# Notes on a Nanobody Interface: A Strand, a Helix and Many Acids

The most distinctive residue of this site is a greasy isoleucine near the target's C-terminus, on a helix otherwise rich in acidic and polar side chains. The target is glycine cleavage system protein H from Archaea, and the binder is a nanobody. Both the structures and the outcomes below are computed predictions, judged at the binding interface; nothing has been measured.

Target sequence: MDEEDIEFTIAHNRRYSNAHLWFQDVKDERVMIGISEYLLADAGAVLRVNLPDQGQEIGEGDVLFSLRTEYEALRFTSPFSLRVTEVNGELESTPETINDSPYDNGWVLIIEPHADADDALLEADEYIEFLQEA

Starting nanobody sequence: QVQLQESGGGLVQAGGSLRLSCAVSGSIPNVIVMGWYRQAPGKQREFVASISSGGRPKYRDSVKGRFTISRDNAKNTVYLQMNSLKPEDTAVYYCNALDVALGELWTVTKYWGQGTQVTVSS

Predicted starting complex, target first:
């Protein structure tokens, strides 16, 4: 197999899951959630996002949200129990914002965690090392 | 540009040992992780081992205890010591490296070598 270099970006001010979600602490002990560029580069253009309801309680292992890209359907489960406080409603009409601005305007959810998430999440450099294995 | 060069492959009897090397050359900004993958004919490429710049190794379960990864940061070279080799270890072994360019966002590039053949006969 010939050499095939891959280039992507990582926001270093947040943490990551093994499912390629990023988690950024925001005010009032809430956490903003989005999708890493690494996953999106392989998945292709996002065509539709299925968001949870504002106020919804989601348990560890339950579905947080899902999306459909031009190549596949993806479901994302929560690594810990949480309550959804905000959803990015812009994604209902403009789902491609996820591809265009994955670390900024393409955020998906803001949540309140019910448990300490430290063991479930990777720092940016740890996530980069995890990508070596993936 | 960064180039990776593997060496040390070859033919060995089951139970034997080989040591692979991978040297990084060219423009080398910040290689934070180096590692090895392997691919047997008709199979998908699979992770074998990796090592961070701080020396923390990780291994595929099937090679733990038999393979040892090590790194010489001064030479930007990674080594894979393969002991107790089995016929199922037969594959092309690929080196890779993750390079990180710092900035407002970190830009990560994953580089691959050309591969070196390892063949384990019984």
């Amino acid at each position: 197999m010939d050499e095939e270099d891959i280039e992507f970006t990582i926001a270093h001010n947040r943490r990551y899951s093994n499912a390629h979600l990023w988690f950024q602490d925001v005010k009032d002990e809430r956490v903003m959630i989005g999708i890493s560029e690494y996953l999106l580069a392989d998945a292709g253009a996002v065509l539709r996002v299925n968001l949870p309801d504002q106020g919804q309680e989601i348990g560890e292992g339950d579905v947080l949200f899902s999306l459909r890209t031009e190549y596949e359907a993806l479901r994302f489960t929560s690594p810990f129990s949480l309550r959804v406080t905000e959803v990015n409603g812009e994604l209902e009409s403009t789902p491609e914002t996820i591809n265009d601005s994955p670390y900024d305007n393409g955020w998906v959810l803001i949540i309140e965690p019910h448990a300490d998430a430290d063991d479930a999440l990777l720092e940016a450099d740890e996530y980069i090392e995890f990508l070596q294995e993936a | 540009q960064v180039q990776l060069q593997e060496s040390g492959g070859g033919l060995v009897q089951a139970g034997g040992s080989l040591r692979l090397s991978c040297a990084v050359s060219g423009s080398i900004p910040n290689v934070i992780v180096m590692g090895w993958y392997r691919q047997a004919p008709g199979k998908q490429r699979e992770f074998v081992a990796s090592i961070s710049s701080g020396g923390r190794p990780k291994y595929r379960d099937s090679v733990k205890g038999r393979f040892t990864i090590s790194r010489d940061n001064a030479k930007n070279t990674v080594y894979l010591q393969m002991n107790s080799l089995k016929p199922e270890d037969t594959a092309v072994y690929y080196c890779n490296a993750l390079d990180v360019a710092l900035g407002e966002l970190w830009t990560v590039t994953k580089y691959w070598g050309q591969g070196t053949q390892v063949t384990v006969s019984s």

The isoleucine is target Ile128. Its helix also presents Glu129, Gln132 and Glu133, and beside it runs a target strand, Ile6 to Ile10. Binder residues are numbered sequentially, not by an antibody scheme. In the starting design, the binder's CDR3 lies along the target strand: Trp106, Val108 and Lys110 form backbone hydrogen bonds with Ile10, Phe8 and Ile6. Binder Leu98 and Ile32 rest on Ile128, while binder Arg56 and Lys58 form salt bridges with Glu129 and Glu133. This starting design is the first reference.

## CDR3 along the strand, CDR2 over the helix

The first design carries S50G/T107V/V108I/Y111R, one substitution in CDR2 and three in CDR3. It is an equal predicted binder, and the reference stays. Gly50 loses most of Ser50's contact with target Gln132, but Val107 still meets Glu7, Arg111 still meets Asp5, and Ile108 keeps both its backbone bond to Phe8 and its greasy neighbours. Retaining the strand contacts probably offsets the small losses.

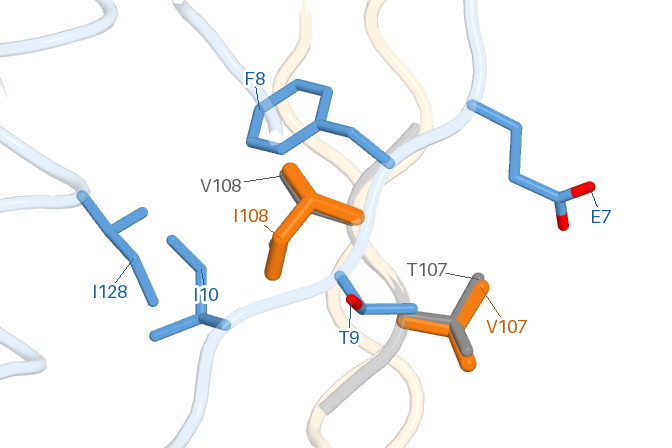
Close-up of V108I and T107V near target Glu7, Phe8, Thr9, Ile10 and Ile128, with old side chains gray, new ones orange and target residues blue. The close-ups each come from a single predicted structure, whose polar contacts are dashed; the text counts only contacts that most of the models share.

Next comes S50D/R56K/L98R/L105S, two substitutions in CDR2 and two in CDR3. This is a far poorer predicted binder, and the model finds no reliable placement for it. In the reference, Leu98 covers target Ile128 and Gln132, and Leu105 sits among Thr9, Ala11 and Tyr103. Putting a charge and a small polar group in place of two leucines likely costs hydrophobic contact, though the four changes cannot be separated.

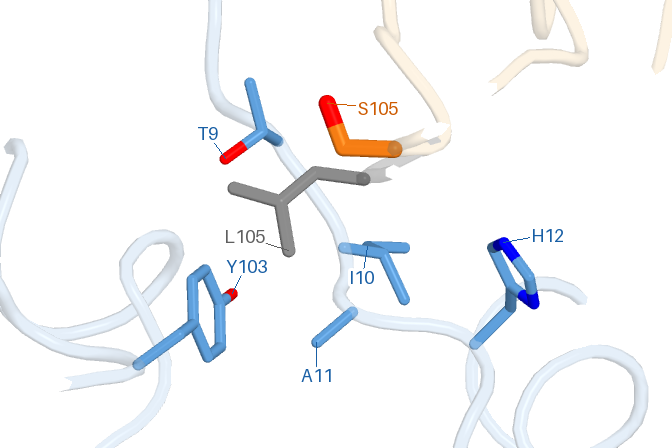
Close-up of L105S beside target Thr9, Ile10, Ala11, His12 and Tyr103.

G35R/S52Y/R56W/L98I spans CDR1, CDR2 and CDR3. It is a poorer predicted binder, again without a dependable pose, so the reference is unchanged. Gly35 only grazes target Gln132 and Ser52 only grazes Glu129, whereas Arg56 has a salt bridge with Glu129 that tryptophan cannot form. Losing that charge pairing may contribute, as may the added bulk of Arg35.

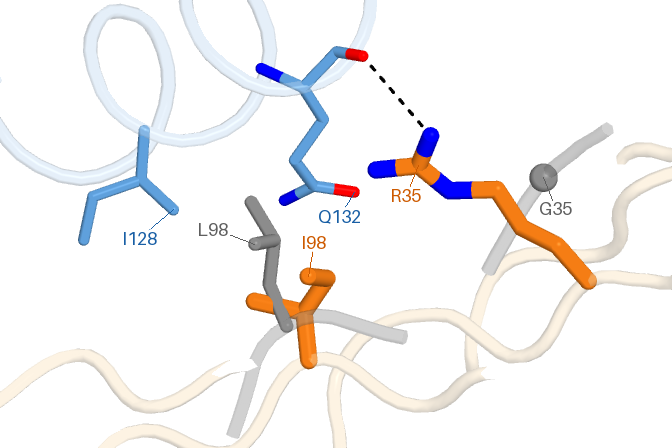
Close-up of L98I and G35R beside target Ile128 and Gln132.

L105T/T107N/T109A/Y111Q alters only CDR3. The result is a far poorer predicted binder whose position cannot be assigned with confidence. In the reference, Leu105 fills a patch formed by target Thr9, Ala11 and Tyr103, Thr107 touches Glu7, and Tyr111 touches Asp5. The smaller, more polar threonine at 105 plausibly fills that patch less well, but it is one change among four.

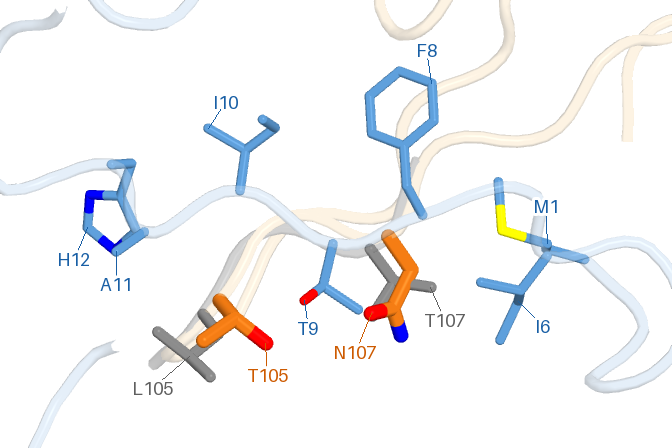
Close-up of L105T and T107N around target Met1, Ile6, Phe8, Thr9, Ile10, Ala11 and His12.

G35D/S50Y places an acid in CDR1 and a large aromatic ring in CDR2. It is a far poorer predicted binder, and its docking is left unresolved. Both original residues are small and lie near target Gln132, so added bulk, together with a negative charge close to Glu129 and Glu133, is a reasonable suspect.

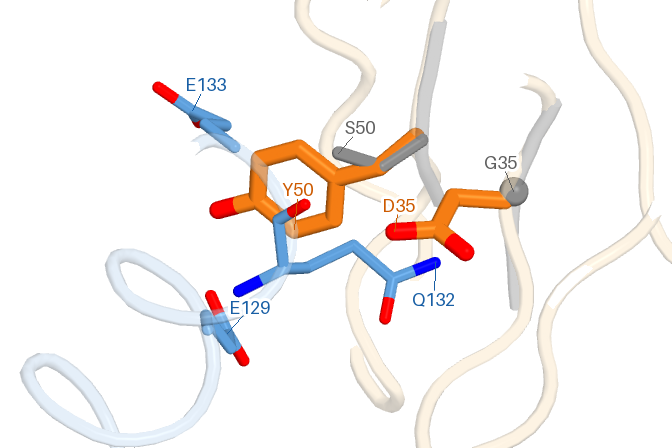
Close-up of S50Y and G35D, laid onto the earlier design's pose, near target Glu129, Gln132 and Glu133.

K58L/T107K/V108S/T109Y changes one CDR2 residue and three along the CDR3 strand. A far poorer predicted binder results, with no trustworthy arrangement against the target, and the starting design remains the reference. Lys58 forms a salt bridge with target Glu133, which leucine cannot do; Val108 packs against Phe8, Ile10 and Ile128, where serine offers little greasy surface. Either loss could matter.

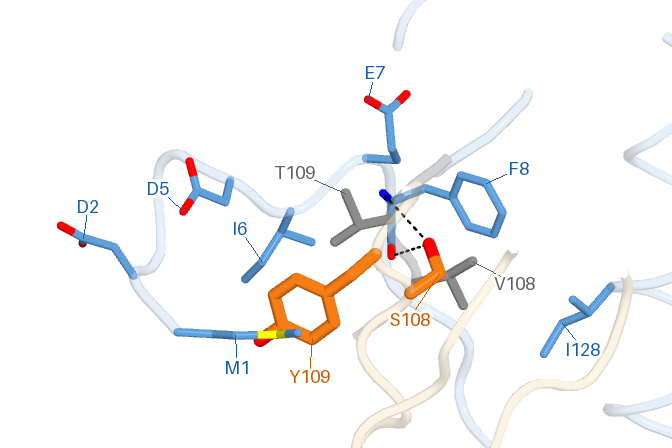
Close-up of V108S and T109Y near target Met1, Asp2, Asp5, Ile6, Glu7, Phe8 and Ile128.

## CDR1 and the helix

I32F/K110R pairs a CDR1 substitution with one at the end of CDR3. It is a better predicted binder and becomes the reference. Ile32 touches only target Ile128; Phe32 also reaches Asp125 and Glu129. At 110, the backbone bond to Ile6 persists, while the arginine side chain adds hydrogen bonds to Gln132 and to the backbone of Leu131. Arginine's larger polar group probably helps here, but the two changes share the credit.

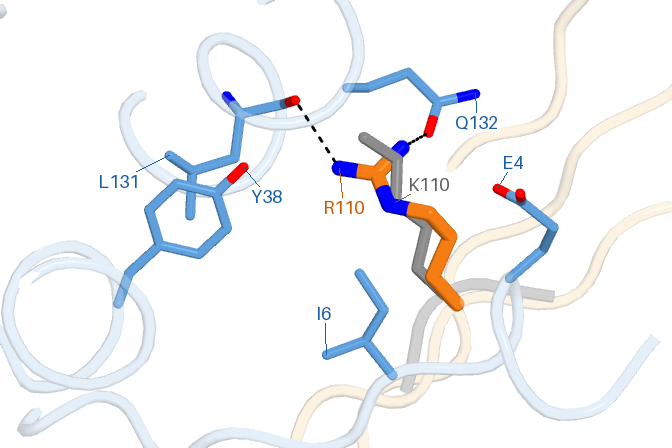
Close-up of K110R near target Glu4, Ile6, Tyr38, Leu131 and Gln132.

V33I/V100D/G103P/L105F is built on that new reference. It proves a far poorer predicted binder, with no clear pose. Val33 packs on target Glu129 and Gln132, Val100 on Ile128, and Leu105 on Thr9, Ala11 and Tyr103; Gly103 merely brushes His12. Setting a charged aspartate against Ile128 is an unfavorable exchange on simple polarity grounds, though it may not be the only problem.

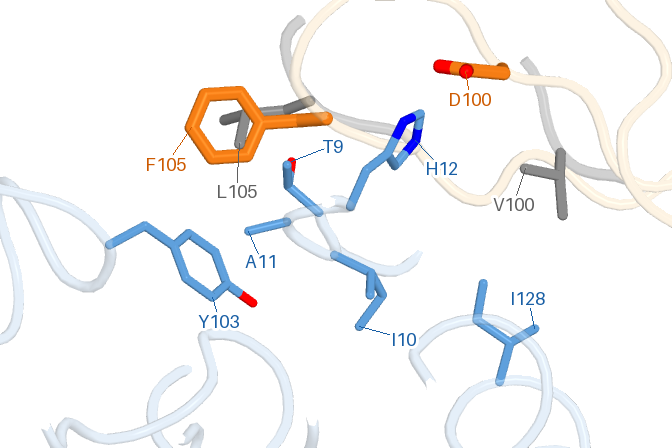
Close-up of L105F and V100D near target Thr9, Ile10, Ala11, His12, Tyr103 and Ile128.

F32N/E104Q/L105M/V108F touches CDR1 once and CDR3 three times. It is a far poorer predicted binder, its pose too uncertain to read, and the reference holds. Asn32 replaces an aromatic ring that covers target Ile128, and Phe108 brings extra bulk to the spot where valine meets Phe8 and Ile128. The tight fit at 108 may not accommodate that ring.

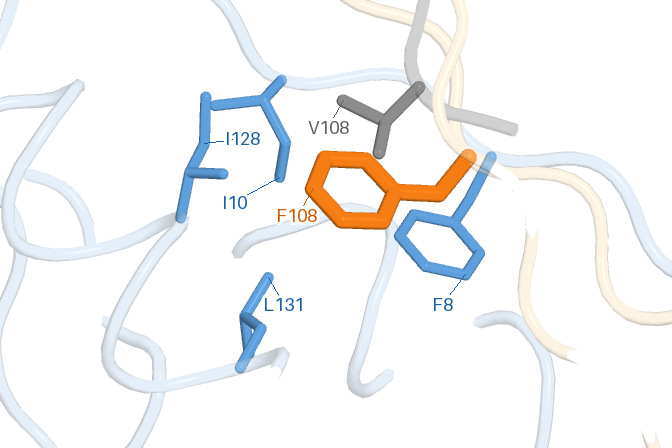
Close-up of V108F near target Phe8, Ile10, Ile128 and Leu131.

## Position 98 and its surroundings

P29S/N30H/R56N/L98F combines two CDR1 substitutions, one in CDR2 and one in CDR3. It is a far better predicted binder and takes over as the reference. Positions 29, 30 and 56 have no steady target contact before or after. Leu98 touches only Gln132 in the previous reference, while Phe98 spreads over target Phe8, Ile128, Leu131 and Gln132. The larger aromatic surface is a likely contributor, though the other three changes may help indirectly.

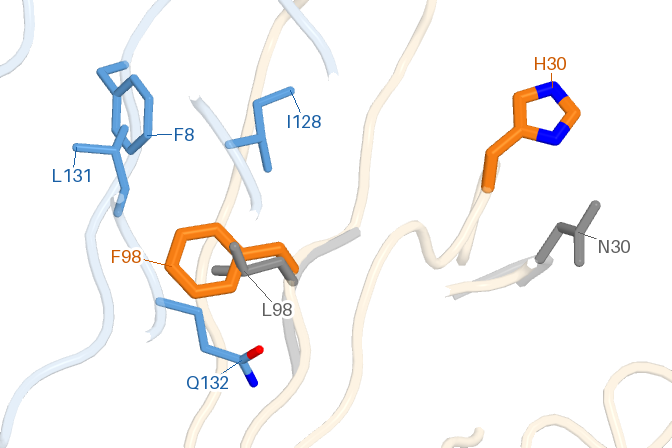
Close-up of L98F and N30H, with target Phe8, Ile128, Leu131 and Gln132.

V33R/G35I/S50R/N96D rebuilds the binder surface facing the helix. The outcome is a far poorer predicted binder with no settled placement. In the reference, Val33 and Ser50 pack on target Gln132, Gly35 lightly touches it, and Asn96 hydrogen-bonds to it. Arginines might be expected to suit the nearby acids, but three larger side chains around one glutamine probably crowd the contact.

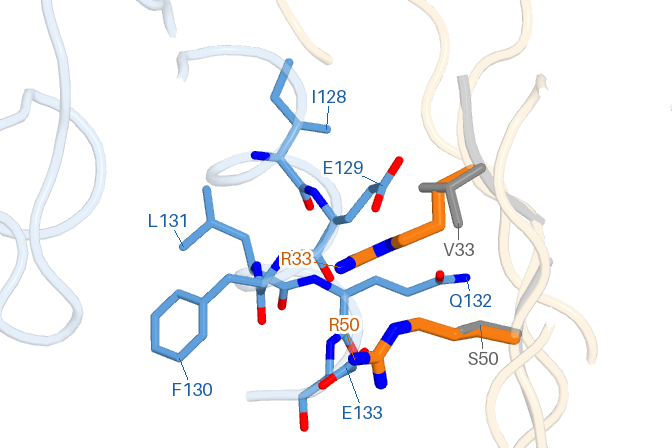
Close-up of V33R and S50R, laid onto the earlier design's pose, near target Ile128, Glu129, Phe130, Leu131, Gln132 and Glu133.

H30N/F32I/F98L/R110K restores four residues of the starting design. It is a poorer predicted binder, so the reference stays put. Ile32 loses contact with target Asp125, Leu98 gives up Phe8 and Leu131, and Lys110 drops the side-chain bond to Glu4's backbone while keeping its own backbone bond to Ile6. Reduced side-chain contact fits the result, without showing which reversal matters most.

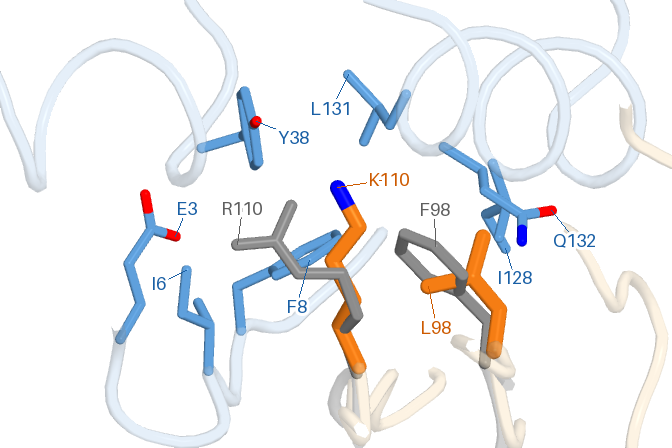
Close-up of R110K and F98L near target Glu3, Ile6, Phe8, Tyr38, Ile128, Leu131 and Gln132.

I28F/P57T changes one residue in CDR1 and one in CDR2, neither with a steady target contact in either form. It is a level match for the reference, which is kept. Nearby Asn56 gains a hydrogen bond to target Glu129, evidently without much net effect.

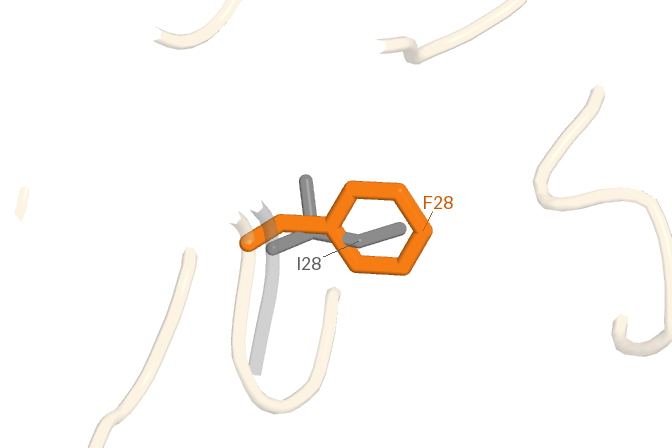
Close-up of I28F, with no target residue close enough to be drawn.

F98I/L102P/T107K/R110K lies entirely within CDR3. It is a poorer predicted binder, and the reference does not move. Lys107 gains a salt bridge with target Glu7, yet Ile98 loses Phe8 and Leu131, and the backbone bond from binder Glu104 to His12 disappears. Proline at 102 touches nothing on the target, but its rigid backbone may disturb the loop. The new salt bridge does not make up for the combined changes.

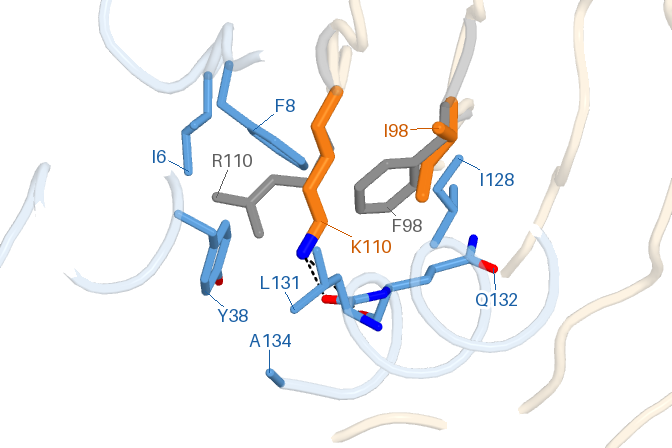
Close-up of R110K and F98I near target Ile6, Phe8, Tyr38, Ile128, Leu131, Gln132 and Ala134.

## Loop ends and the strand's far side

I28F/V31I/F98M/L102Y alters two CDR1 and two CDR3 residues. It is a better predicted binder and becomes the reference. The contacts do not readily explain this: Met98 packs only on target Leu131, and positions 28, 31 and 102 touch nothing steadily. Arg110 does gain hydrogen bonds to Tyr38 and to Leu131's backbone, while losing the one to Glu4's backbone. I28F also appears in the earlier equal design, so it is unlikely to account for the gain alone.

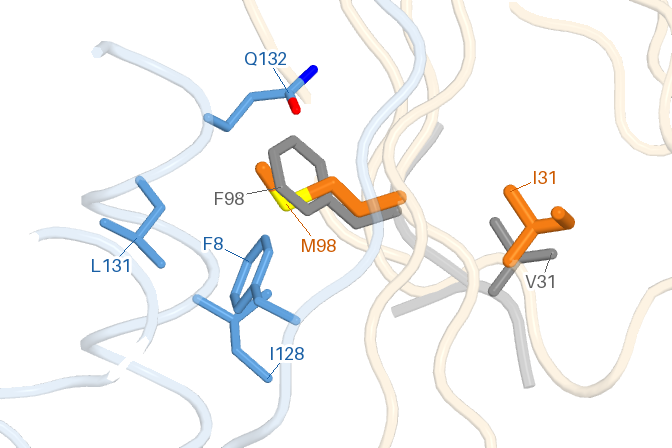
Close-up of F98M and V31I near target Phe8, Ile128, Leu131 and Gln132.

F32I/E104D/V108I/R110K has one CDR1 change and three in CDR3. It is a far poorer predicted binder, leaving the reference in place. Ile32 now scarcely meets target Ile128, Asp104 loses its backbone bond to His12, and Lys110 loses the bond to Tyr38. Ile108, by contrast, keeps its strand bond and adds contact with Ile10. The smaller side chain at 32 likely covers less of the helix, but the losses arrive together.

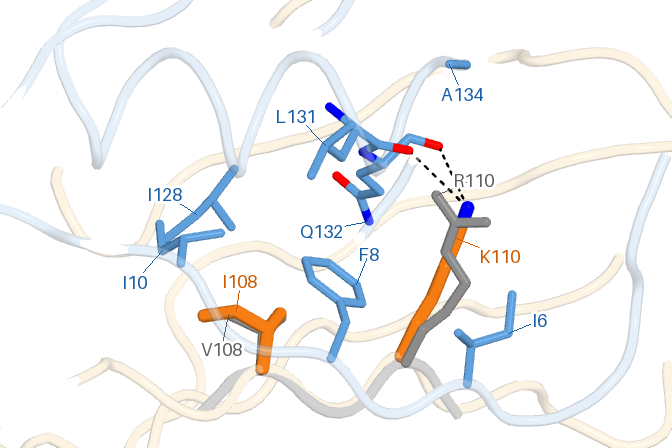
Close-up of V108I and R110K near target Ile6, Phe8, Ile10, Ile128, Leu131, Gln132 and Ala134.

F32L/Y111H changes CDR1 and the end of CDR3. As a predicted binder it is on a par with the reference, which is retained. Leu32 still packs on target Asp125 and Ile128 but leaves Glu129; His111 keeps Asp5 and adds a hydrogen bond to it, while Arg110 loses Tyr38. Modest gains and losses seem to balance.

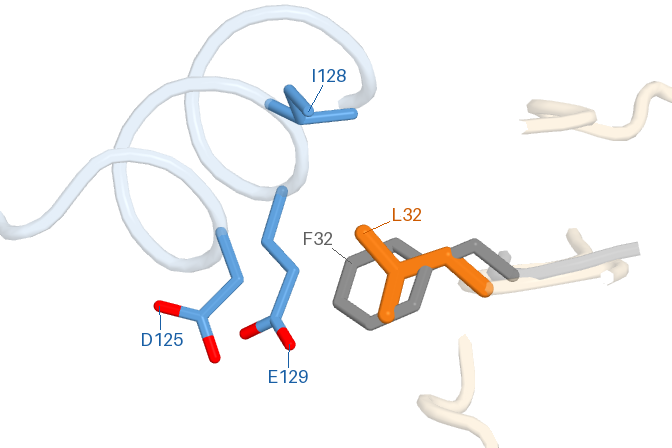
Close-up of F32L near target Asp125, Ile128 and Glu129.

F32M/S50L/N96Q/L105F touches all three loops. It is a poorer predicted binder, and the reference stands. Several contacts actually grow: Leu50 reaches target Glu133 as well as Gln132, and Gln96 both packs on and hydrogen-bonds to Gln132. Against that, Phe105 loses Thr9 and Arg110 loses Leu131's backbone. These contacts alone do not settle why the design falls behind.

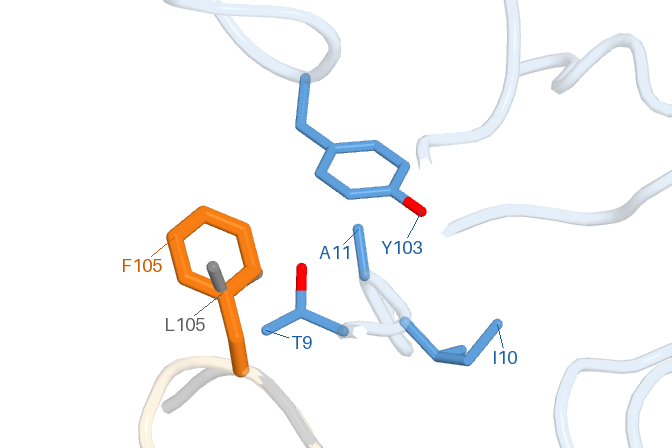
Close-up of L105F near target Thr9, Ile10, Ala11 and Tyr103.

The overall best is therefore the I28F/V31I/F98M/L102Y design, which also carries P29S, N30H, I32F, R56N and K110R from earlier rounds. It is a far better predicted binder than the starting design, with a confidently predicted interface.

Final nanobody sequence: QVQLQESGGGLVQAGGSLRLSCAVSGSFSHIFVMGWYRQAPGKQREFVASISSGGNPKYRDSVKGRFTISRDNAKNTVYLQMNSLKPEDTAVYYCNAMDVAYGELWTVTRYWGQGTQVTVSS

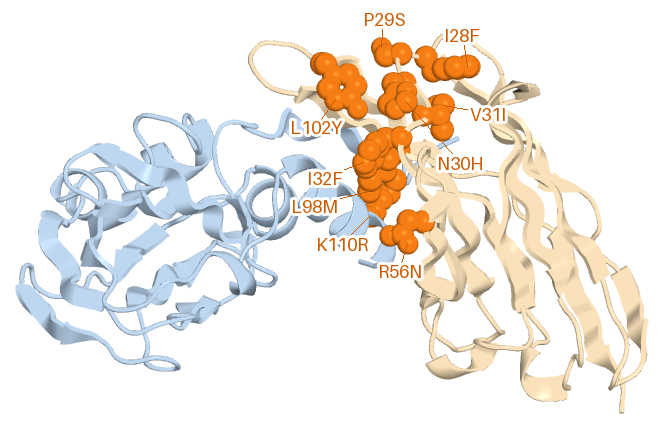
The whole final complex, with the target pale blue, the binder pale orange, and side chains that differ from the start shown as orange spheres.

## What this target wants from a binder

The predictions favor a CDR3 that pairs with the target's Ile6–Ile10 strand while hydrophobic side chains cover the helix around Ile128. Most substitutions were tested in groups, so these lessons describe tendencies rather than isolated effects.

Along the strand, position 108 suits valine; isoleucine keeps the contacts but has a mixed record, and serine and phenylalanine appear only in far poorer designs. Leucine is the safest choice at 105, since serine, threonine, methionine and phenylalanine all accompany losses. Position 107 accepts threonine or valine, and 111 accepts tyrosine, arginine or histidine.

Toward the helix, position 32 favors phenylalanine, with leucine a plausible alternative. Position 98 wants a sizeable hydrophobe: phenylalanine and methionine both occur in improved designs, while arginine and isoleucine do not. Arginine at 110 is favored over lysine, whose every return coincides with a poorer result.

Around target Gln132, keep position 50 small, with serine or glycine, and leave Val33, Gly35 and Asn96 alone, because every replacement tried there comes with a loss. Lys58 suits the acids Glu129 and Glu133, and its one replacement, leucine, sits in a far poorer design. Avoid extra bulk or negative charge in this region, and do not count on a new salt bridge to rescue a design that gives up its hydrophobic contacts.